# Nanobody variants against a Phytophthora histone methyltransferase

A protein surface that mixes nonpolar side chains, charged groups and exposed backbone poses a chemical problem: a binder must cover the oily parts while replacing the hydrogen bonds that the polar parts lose when water is displaced. The site studied here, on the H3 lysine-79 specific histone-lysine N-methyltransferase of Phytophthora, presented such a mixture to a nanobody (VHH).

Target sequence: MPHRNAGELIPSGISSLLRELGGLCESDVFLDIGSGVGNVVVQVVLATNVAKALGVEVRQDLNDLGMKMIAKSVNSRRLLERSQLVCQDIMDMRISITPPYADATVVYWNNLLFEPRVIEFVKEELSGMFLLRKVVSSLNLCPRHRDLCHNAFCGAFKLEKVLYLPCSWKANLQQVFVYQSQ

Starting nanobody: QVQLVETGGGLVQPGGSLRLSCTASGFTFGDHRMNWVRQAPGKGLEWLSGIDADGGTTYYVDSVKGRFTISRDNAKNTLYLQMNSLQPDDTAVYFCARKGISPGSPQRLKIYWGQGTQVTVSS

Structure prediction before any mutation:
């Protein structure tokens, strides 16, 4: 049964994730694929010294709410300076070669509800992003044994750790896969 | 001091072929995965292909599978990229590259690459 509401990490879950990634600094560009209203992007900008935090969201209603939230924030100057939310279908983008997305160093991708075809497309784009050092995924993107898999993503990234982080499903932790570039 | 020197670029017509070479020094070449990346005008860096330290496993992005072949000769400290069926979209500066992750918090990506070699595919 498809889940109508995908679990999303709550602020404490994102804080733990950022700590497990080793933090973000002014040389980092963060990308949230499926950014919704932009909560993760906002938290990353406010909690770190990231150069830029980017969000891509196909639903215009969610992206518009995120833009309004940023504009009305007491932190709107910092958020407008260091974040960018765009309403676009990821399938219509070449993030691997299109600035500023091609410059991403850390990708967050809550992909539990993404269709397999979209997942494979994004995996291929991520494989081509040479500056990308960490990929955070809700799904295990490389379930096959590495030595037997010639998928470009599995060649570019190695599963570093699996985390269980606080999420919007009150009694449960969300499993999160952290991939390290190699 | 790590050095990577790319050679073999040039101007070719669509459908043509080129073979790029990369000579490495300043590190134990055979201990490291090596990569080819490219940068087209106005675009970000695009990883194309990788090869494990011993040469046993190779990886490619879909856009170059079947057209490009990565190889290495560890005795000569040299990395190769055979490029066939070249098209105008392959026009870019091509780099030989080695990745590392600096220890610490936060961890940092450290990239060693050369000056690159220009490949231009044009009528």
């Amino acid at each position: 049964m498809p889940h109508r509401n995908a679990g999303e990490l709550i602020p404490s879950g994102i804080s733990s994730l950022l700590r497990e990634l080793g933090g973000l600094c002014e040389s980092d560009v963060f990308l949230d694929i499926g950014s919704g209203v932009g909560n993760v992007v906002v938290q990353v900008v406010l909690a770190t010294n990231v150069a830029k935090a980017l969000g891509v969201e196909v639903r215009q209603d969610l992206n518009d709410l995120g833009m309004k939230m940023i504009a009305k924030s007491v932190n709107s100057r910092r958020l407008l300076e260091r974040s960018q939310l765009v309403c676009q279908d990821i399938m219509d983008m070449r993030i691997s070669i299109t600035p500023p997305y091609a410059d991403a160093t850390v990708v967050y991708w809550n992909n539990l509800l993404f269709e397999p075809r979209v997942i494979e497309f994004v995996k291929e784009e991520l494989s081509g992003m040479f500056l990308l050092r960490k990929v955070v995924s809700s799904l295990n993107l490389c379930p096959r044994h590495r030595d037997l898999c010639h998928n470009a993503f599995c060649g570019a990234f190695k599963l570093e750790k699996v985390l269980y982080l606080p999420c919007s499903w009150k009694a449960n932790l969300q499993q999160v896969f952290v991939y390290q570039s190699q | 001091q790590v050095q990577l020197v790319e050679t073999g670029g040039g101007l070719v017509q669509p459908g043509g072929s080129l073979r790029l070479s990369c000579t490495a020094s300043g590190f134990t070449f055979g201990d490291h995965r090596m990569n080819w990346v490219r940068q087209a005008p106005g675009k970000g860096l695009e990883w194309l292909s990788g090869i494990d330290a011993d040469g046993g496993t190779t990886y490619y992005v879909d856009s170059v599978k079947g057209r490009f072949t990565i190889s290495r000769d560890n005795a000569k400290n040299t990395l190769y990229l055979q490029m066939n069926s070249l098209q105008p979209d392959d026009t870019a500066v091509y780099f030989c590259a080695r990745k590392g992750i600096s220890p610490g918090s936060p961890q940092r990506l450290k990239i060693y690459w050369g000056q690159g070699t220009q490949v231009t595919v044009s009528s």

All structures were predicted and all outcomes came from comparing the modelled interfaces, so nothing was measured. Numbering runs sequentially along each chain and follows no antibody scheme. Every mutation was in the nanobody, whose binding loops are CDR1, CDR2 and CDR3. Each variant was built on and compared with the current lead, initially the starting design.

Variant 1. L109W enlarged a CDR3 leucine that rested against the target's L131 and R133. Computed binding went down sharply, and leucine was kept. The model could no longer place the nanobody reliably, so there were no new contacts to inspect. The rigid indole ring may have been too large for the space that leucine occupied.

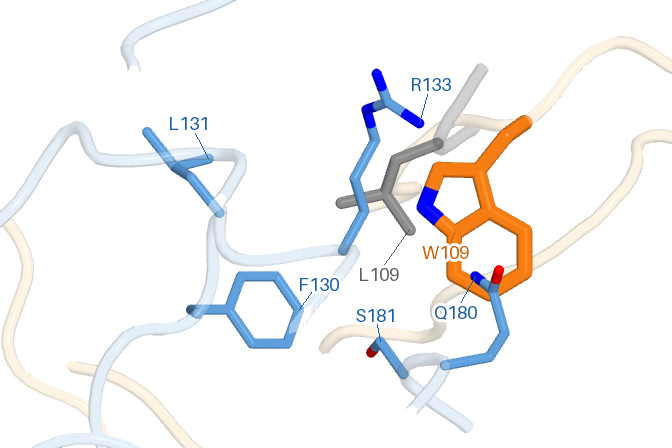
L109W is shown with the old side chain in gray, the new one in orange, and target residues including L131 and R133 in blue. In every panel, a dashed line is a polar contact in that particular model; the text follows the consensus of the predictions, so the two can differ.

Variant 2. R33S shortened a CDR1 arginine that hydrogen-bonded to the backbone of target G155, touched G155 and Q182, and lay near the target's similarly charged R146. Predicted binding was greatly reduced, so arginine stayed. No dependable binding arrangement emerged. Serine was probably too short to reach G155, a loss that could outweigh any relief of charge repulsion.

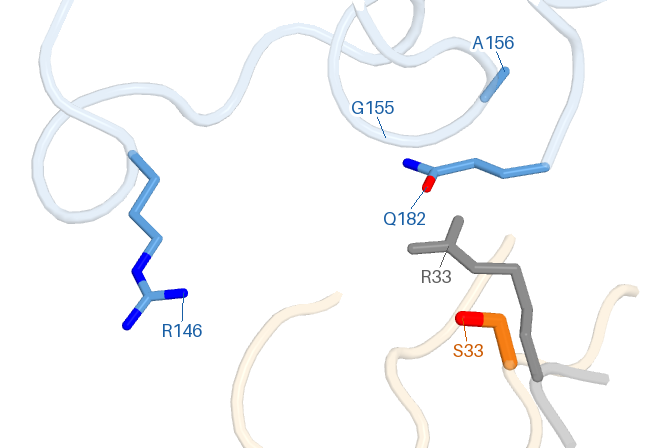
R33S is shown beside target R146, G155 and Q182.

Variant 3. T58N exchanged one small polar residue for another at a CDR2 position without consistent target contacts. Predicted binding was essentially unchanged, and the mutation was not adopted. Asparagine found no lasting partner either, suggesting that this side chain lay outside the interface.

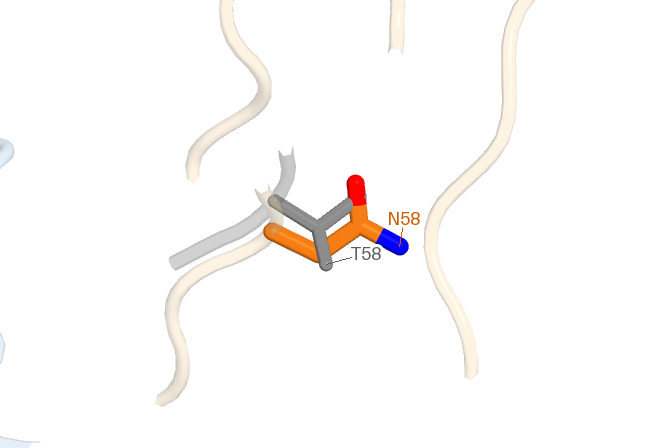
T58N is shown with no target residue near enough to draw.

Variant 4. R33K+Q107S changed both the CDR1 arginine that contacted target G155 and Q182 and a CDR3 glutamine that hydrogen-bonded to target K134 and, through its own backbone, R133. Computed binding stayed about level, leaving the current lead in place. The bonds to G155 and R133 survived, while the K134 bond and the packing at position 33 disappeared, as did the contact of binder K99 with target Q182. Lysine apparently had enough reach to substitute for arginine, although the two mutations could have offset each other.

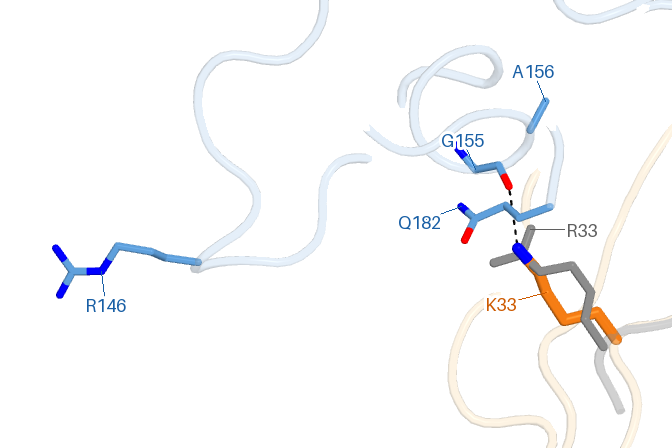
R33K is shown with target R146, G155 and Q182.

Variant 5. T57Y+Q107E replaced a CDR2 threonine that grazed target H150, together with the glutamine bonded to target R133 and K134. Predicted binding was improved, and this pair entered the current lead. Y57 brushed target R146 and D147, while E107 formed a salt bridge with K134 despite the nearby negative charge of target E160. Binder P106 lost contact with target G23. The salt bridge was a plausible benefit, but this comparison could not assign credit to either mutation.

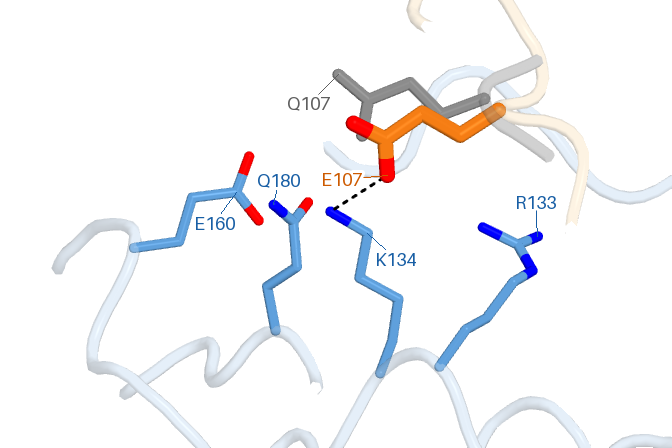
Q107E is shown among target R133, K134, E160 and Q180.

Variant 6. P106F put an aromatic side chain in place of a CDR3 proline lying against target C25. Computed binding went down, and proline was retained. The resulting complex was too uncertain for its contacts to be read. Because proline restricts backbone rotation, its removal may have loosened the loop, or phenylalanine may have been too bulky.

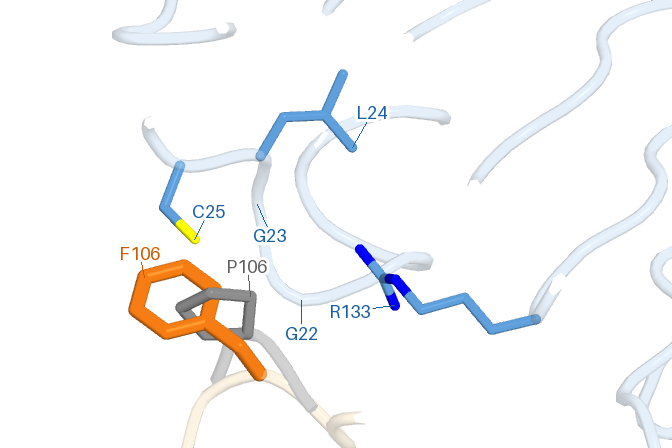
P106F is shown near target G22, G23, C25 and R133.

Variant 7. A97M lengthened an alanine at the base of CDR3 that touched target F130. Predicted binding was reduced, and the variant was dropped. Methionine still met F130, but binder N35 lost contact with that ring and L45 gained it. Binder K99 also traded a hydrogen bond to the backbone of target L132 for one to S181. The extra bulk probably disturbed the fit around F130.

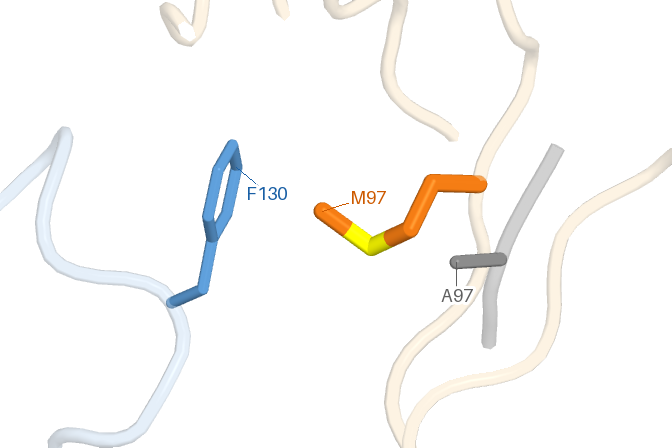
A97M is shown next to target F130.

Variant 8. G100D added a negative side chain at a CDR3 glycine that had no persistent partner on the target. Computed binding went up, and the mutation was carried forward. Aspartate had no such partner either. Elsewhere, binder G44 gained a backbone hydrogen bond with target I97, binder Y59 left target A152 and bonded to R146, and binder K99 switched from target L132 to S181. An indirect effect on loop shape was possible, but the contacts did not establish the cause.

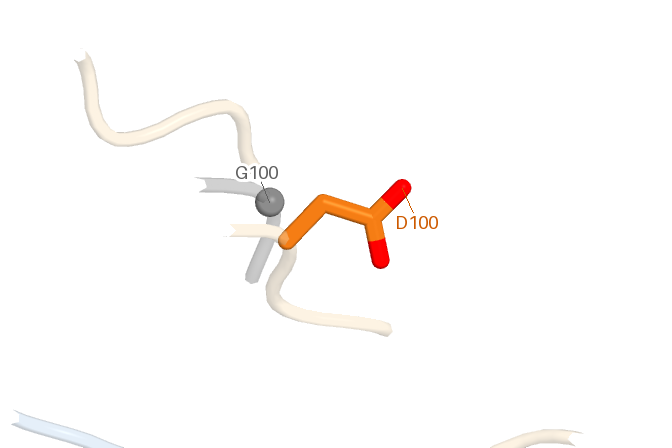
G100D is shown without target residues, none being close enough to draw.

Variant 9. E107G removed the CDR3 glutamate that paired with target K134 and sat near E160. Predicted binding was improved, making this the current lead. The glycine backbone hydrogen-bonded to target Q180. Binder S105 gained bonds to target E20 and K134, and binder I101 reached target Q182, though P106 lost a contact with target G23. Glycine tolerates unusual backbone angles and may have let the loop settle into an arrangement worth more than the salt bridge.

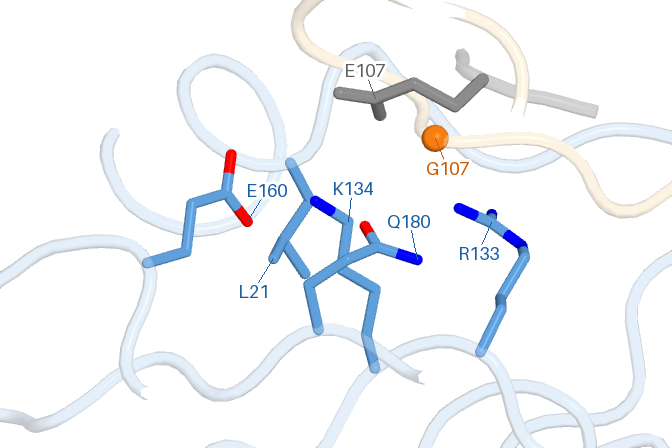
E107G is shown with target R133, K134, E160 and Q180.

Variant 10. I101M replaced a branched CDR3 side chain that lay across target Q180, S181 and Q182. With this change computed binding went down, so isoleucine remained. Methionine touched only Q180, binder S105 lost its bond to target K134, and the G107 backbone switched from target Q180 to R133. Isoleucine's compact shape probably fitted this stretch better and helped position the loop.

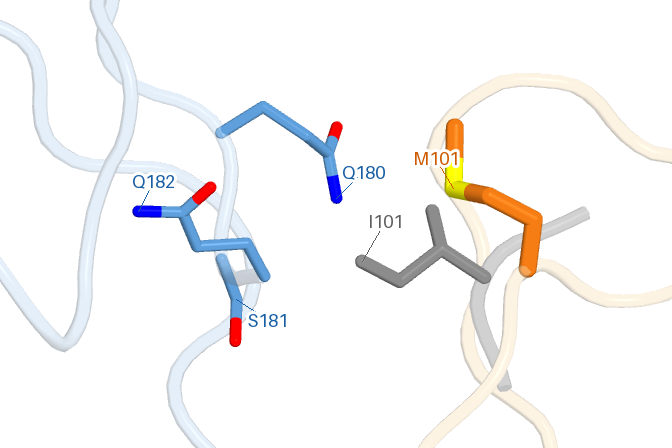
I101M is shown alongside target Q180, S181 and Q182.

Variant 11. I111W enlarged a CDR3 isoleucine that pressed against target F130. Predicted binding was reduced by a large margin, and the current lead stood. Tryptophan touched F130 and hydrogen-bonded to its backbone, but the nanobody shifted. Despite some new contacts, binder N35, G44 and L45 lost their respective interactions with target F130, I97 and L131. Accommodating the indole seemed to cost more than its hydrogen bond returned.

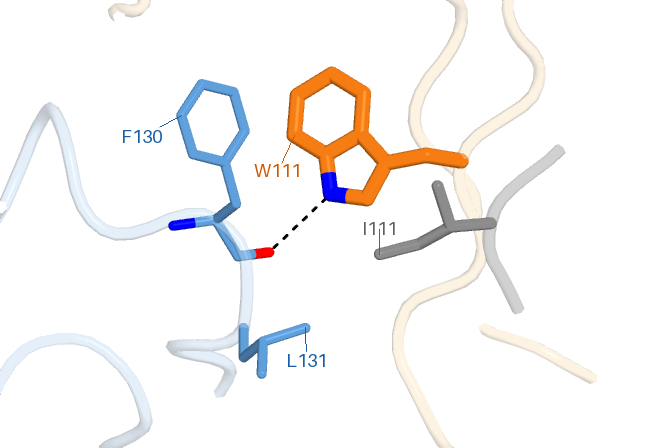
I111W is shown with target F130 and L131.

Variant 12. Y57T restored the original CDR2 threonine, removing a tyrosine that by then hydrogen-bonded to target D147. Computed binding went up, and threonine was kept. It made no regular contact with the target, so the contacts left the gain unexplained. The result hinted that Q107E had driven the improvement in variant 5, although the surrounding sequence had since changed.

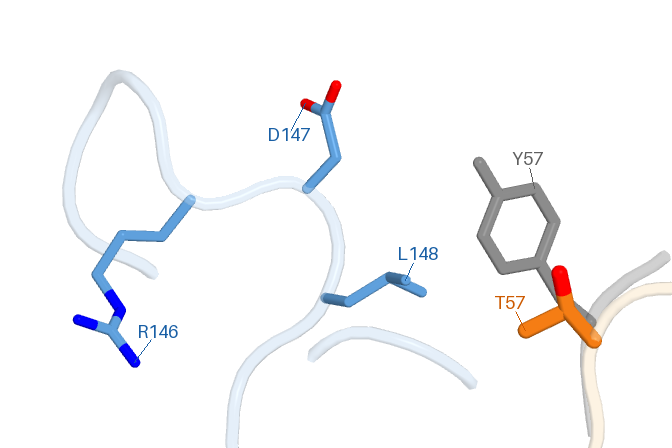
Y57T is shown near target R146, D147 and L148.

Variant 13. I101R introduced a long, positive side chain where the CDR3 isoleucine covered target Q180, S181 and Q182. Predicted binding was reduced, and the mutation was discarded. Like methionine, arginine contacted only Q180. Binder S105 lost its bond to target K134 and P106 parted from target G22 and R133, while G107 gained a bond to R133. Similar outcomes for neutral and charged replacements pointed to shape as the likely issue.

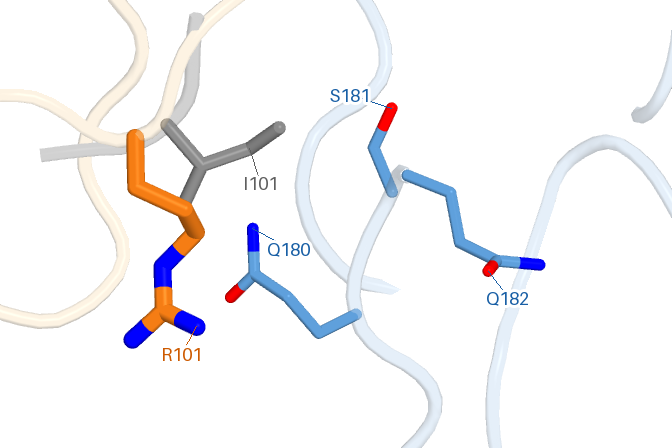
I101R is shown beside target Q180, S181 and Q182.

Variant 14. N35L swapped a polar CDR1 residue touching target F130 for a nonpolar one of similar size. Computed binding went down, leaving asparagine in place. Leucine maintained the contact, and binder K43 and L45 gained contacts with target I97 and F130, respectively. These additions did not explain the decline; perhaps the flat amide fitted better or supported the nanobody's own structure.

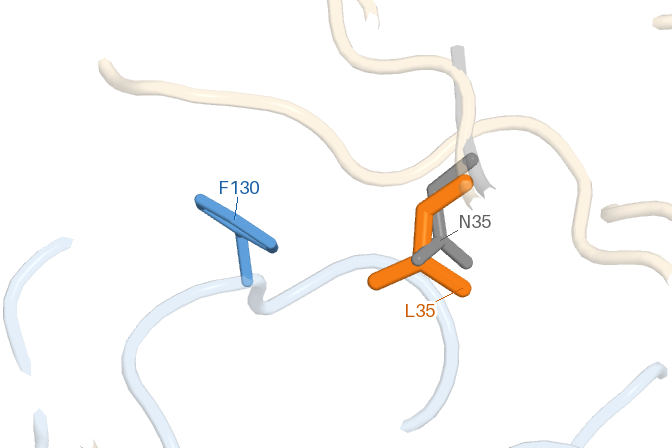
N35L is shown with target F130.

Variant 15. G107S added a small side chain to the CDR3 glycine whose backbone bonded to target Q180. Predicted binding was strongly reduced, and glycine was retained. Serine bonded to target R133 instead. Binder S105 and P106 lost their backbone bonds to target K134 and R133, and binder R108 lost its salt bridge with target D28. Serine had appeared tolerable in variant 4, so the penalty probably reflected the loss of a loop arrangement that glycine had made possible.

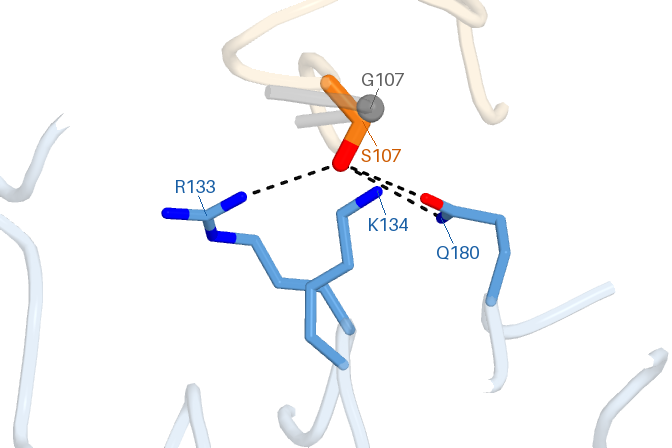
G107S is shown among target R133, K134 and Q180.

The best design overall was variant 12. It differed from the start only by G100D+Q107G, had a confidently modelled interface, and showed greatly improved predicted binding.

Final nanobody: QVQLVETGGGLVQPGGSLRLSCTASGFTFGDHRMNWVRQAPGKGLEWLSGIDADGGTTYYVDSVKGRFTISRDNAKNTLYLQMNSLQPDDTAVYFCARKDISPGSPGRLKIYWGQGTQVTVSS

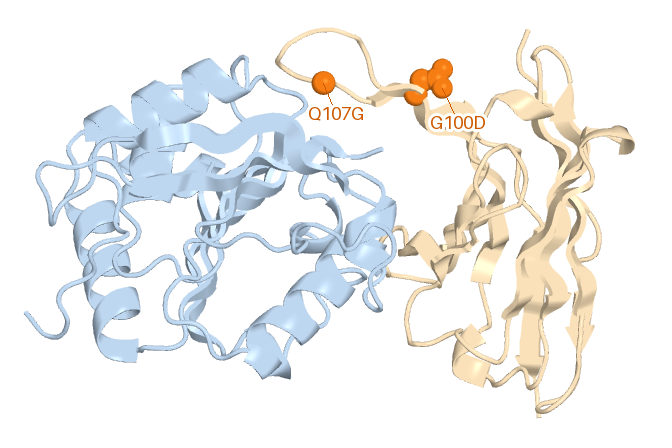
The final complex is shown with the target in pale blue, the nanobody in pale orange, and side chains that differ from the start as orange spheres.

The predictions favored a close fit around target F130, supplied by binder N35, V37, W47, A97, K99, I111 and W113, with L45 and L109 covering target L131. Backbone hydrogen bonds from framework G44 and W47 to target I97 and G128 flanked this patch. Among the residues compared, the preferred ones were polar asparagine at 35, small alanine at 97, and medium aliphatic side chains at 109 and 111.

Around that center, computed binding favored a long, positive hydrogen-bond donor at 33 to reach target G155. CDR3 did best with aspartate at 100, branched isoleucine at 101, proline at 106 and glycine at 107, in a loop that paired R108 with target D28. Threonine was preferred over tyrosine at 57, while 58 accepted either residue tried. The predictions argued against adding bulk near target F130 and L131, shortening position 33 to serine, putting long flexible chains at 101, or replacing the proline and glycine at 106 and 107.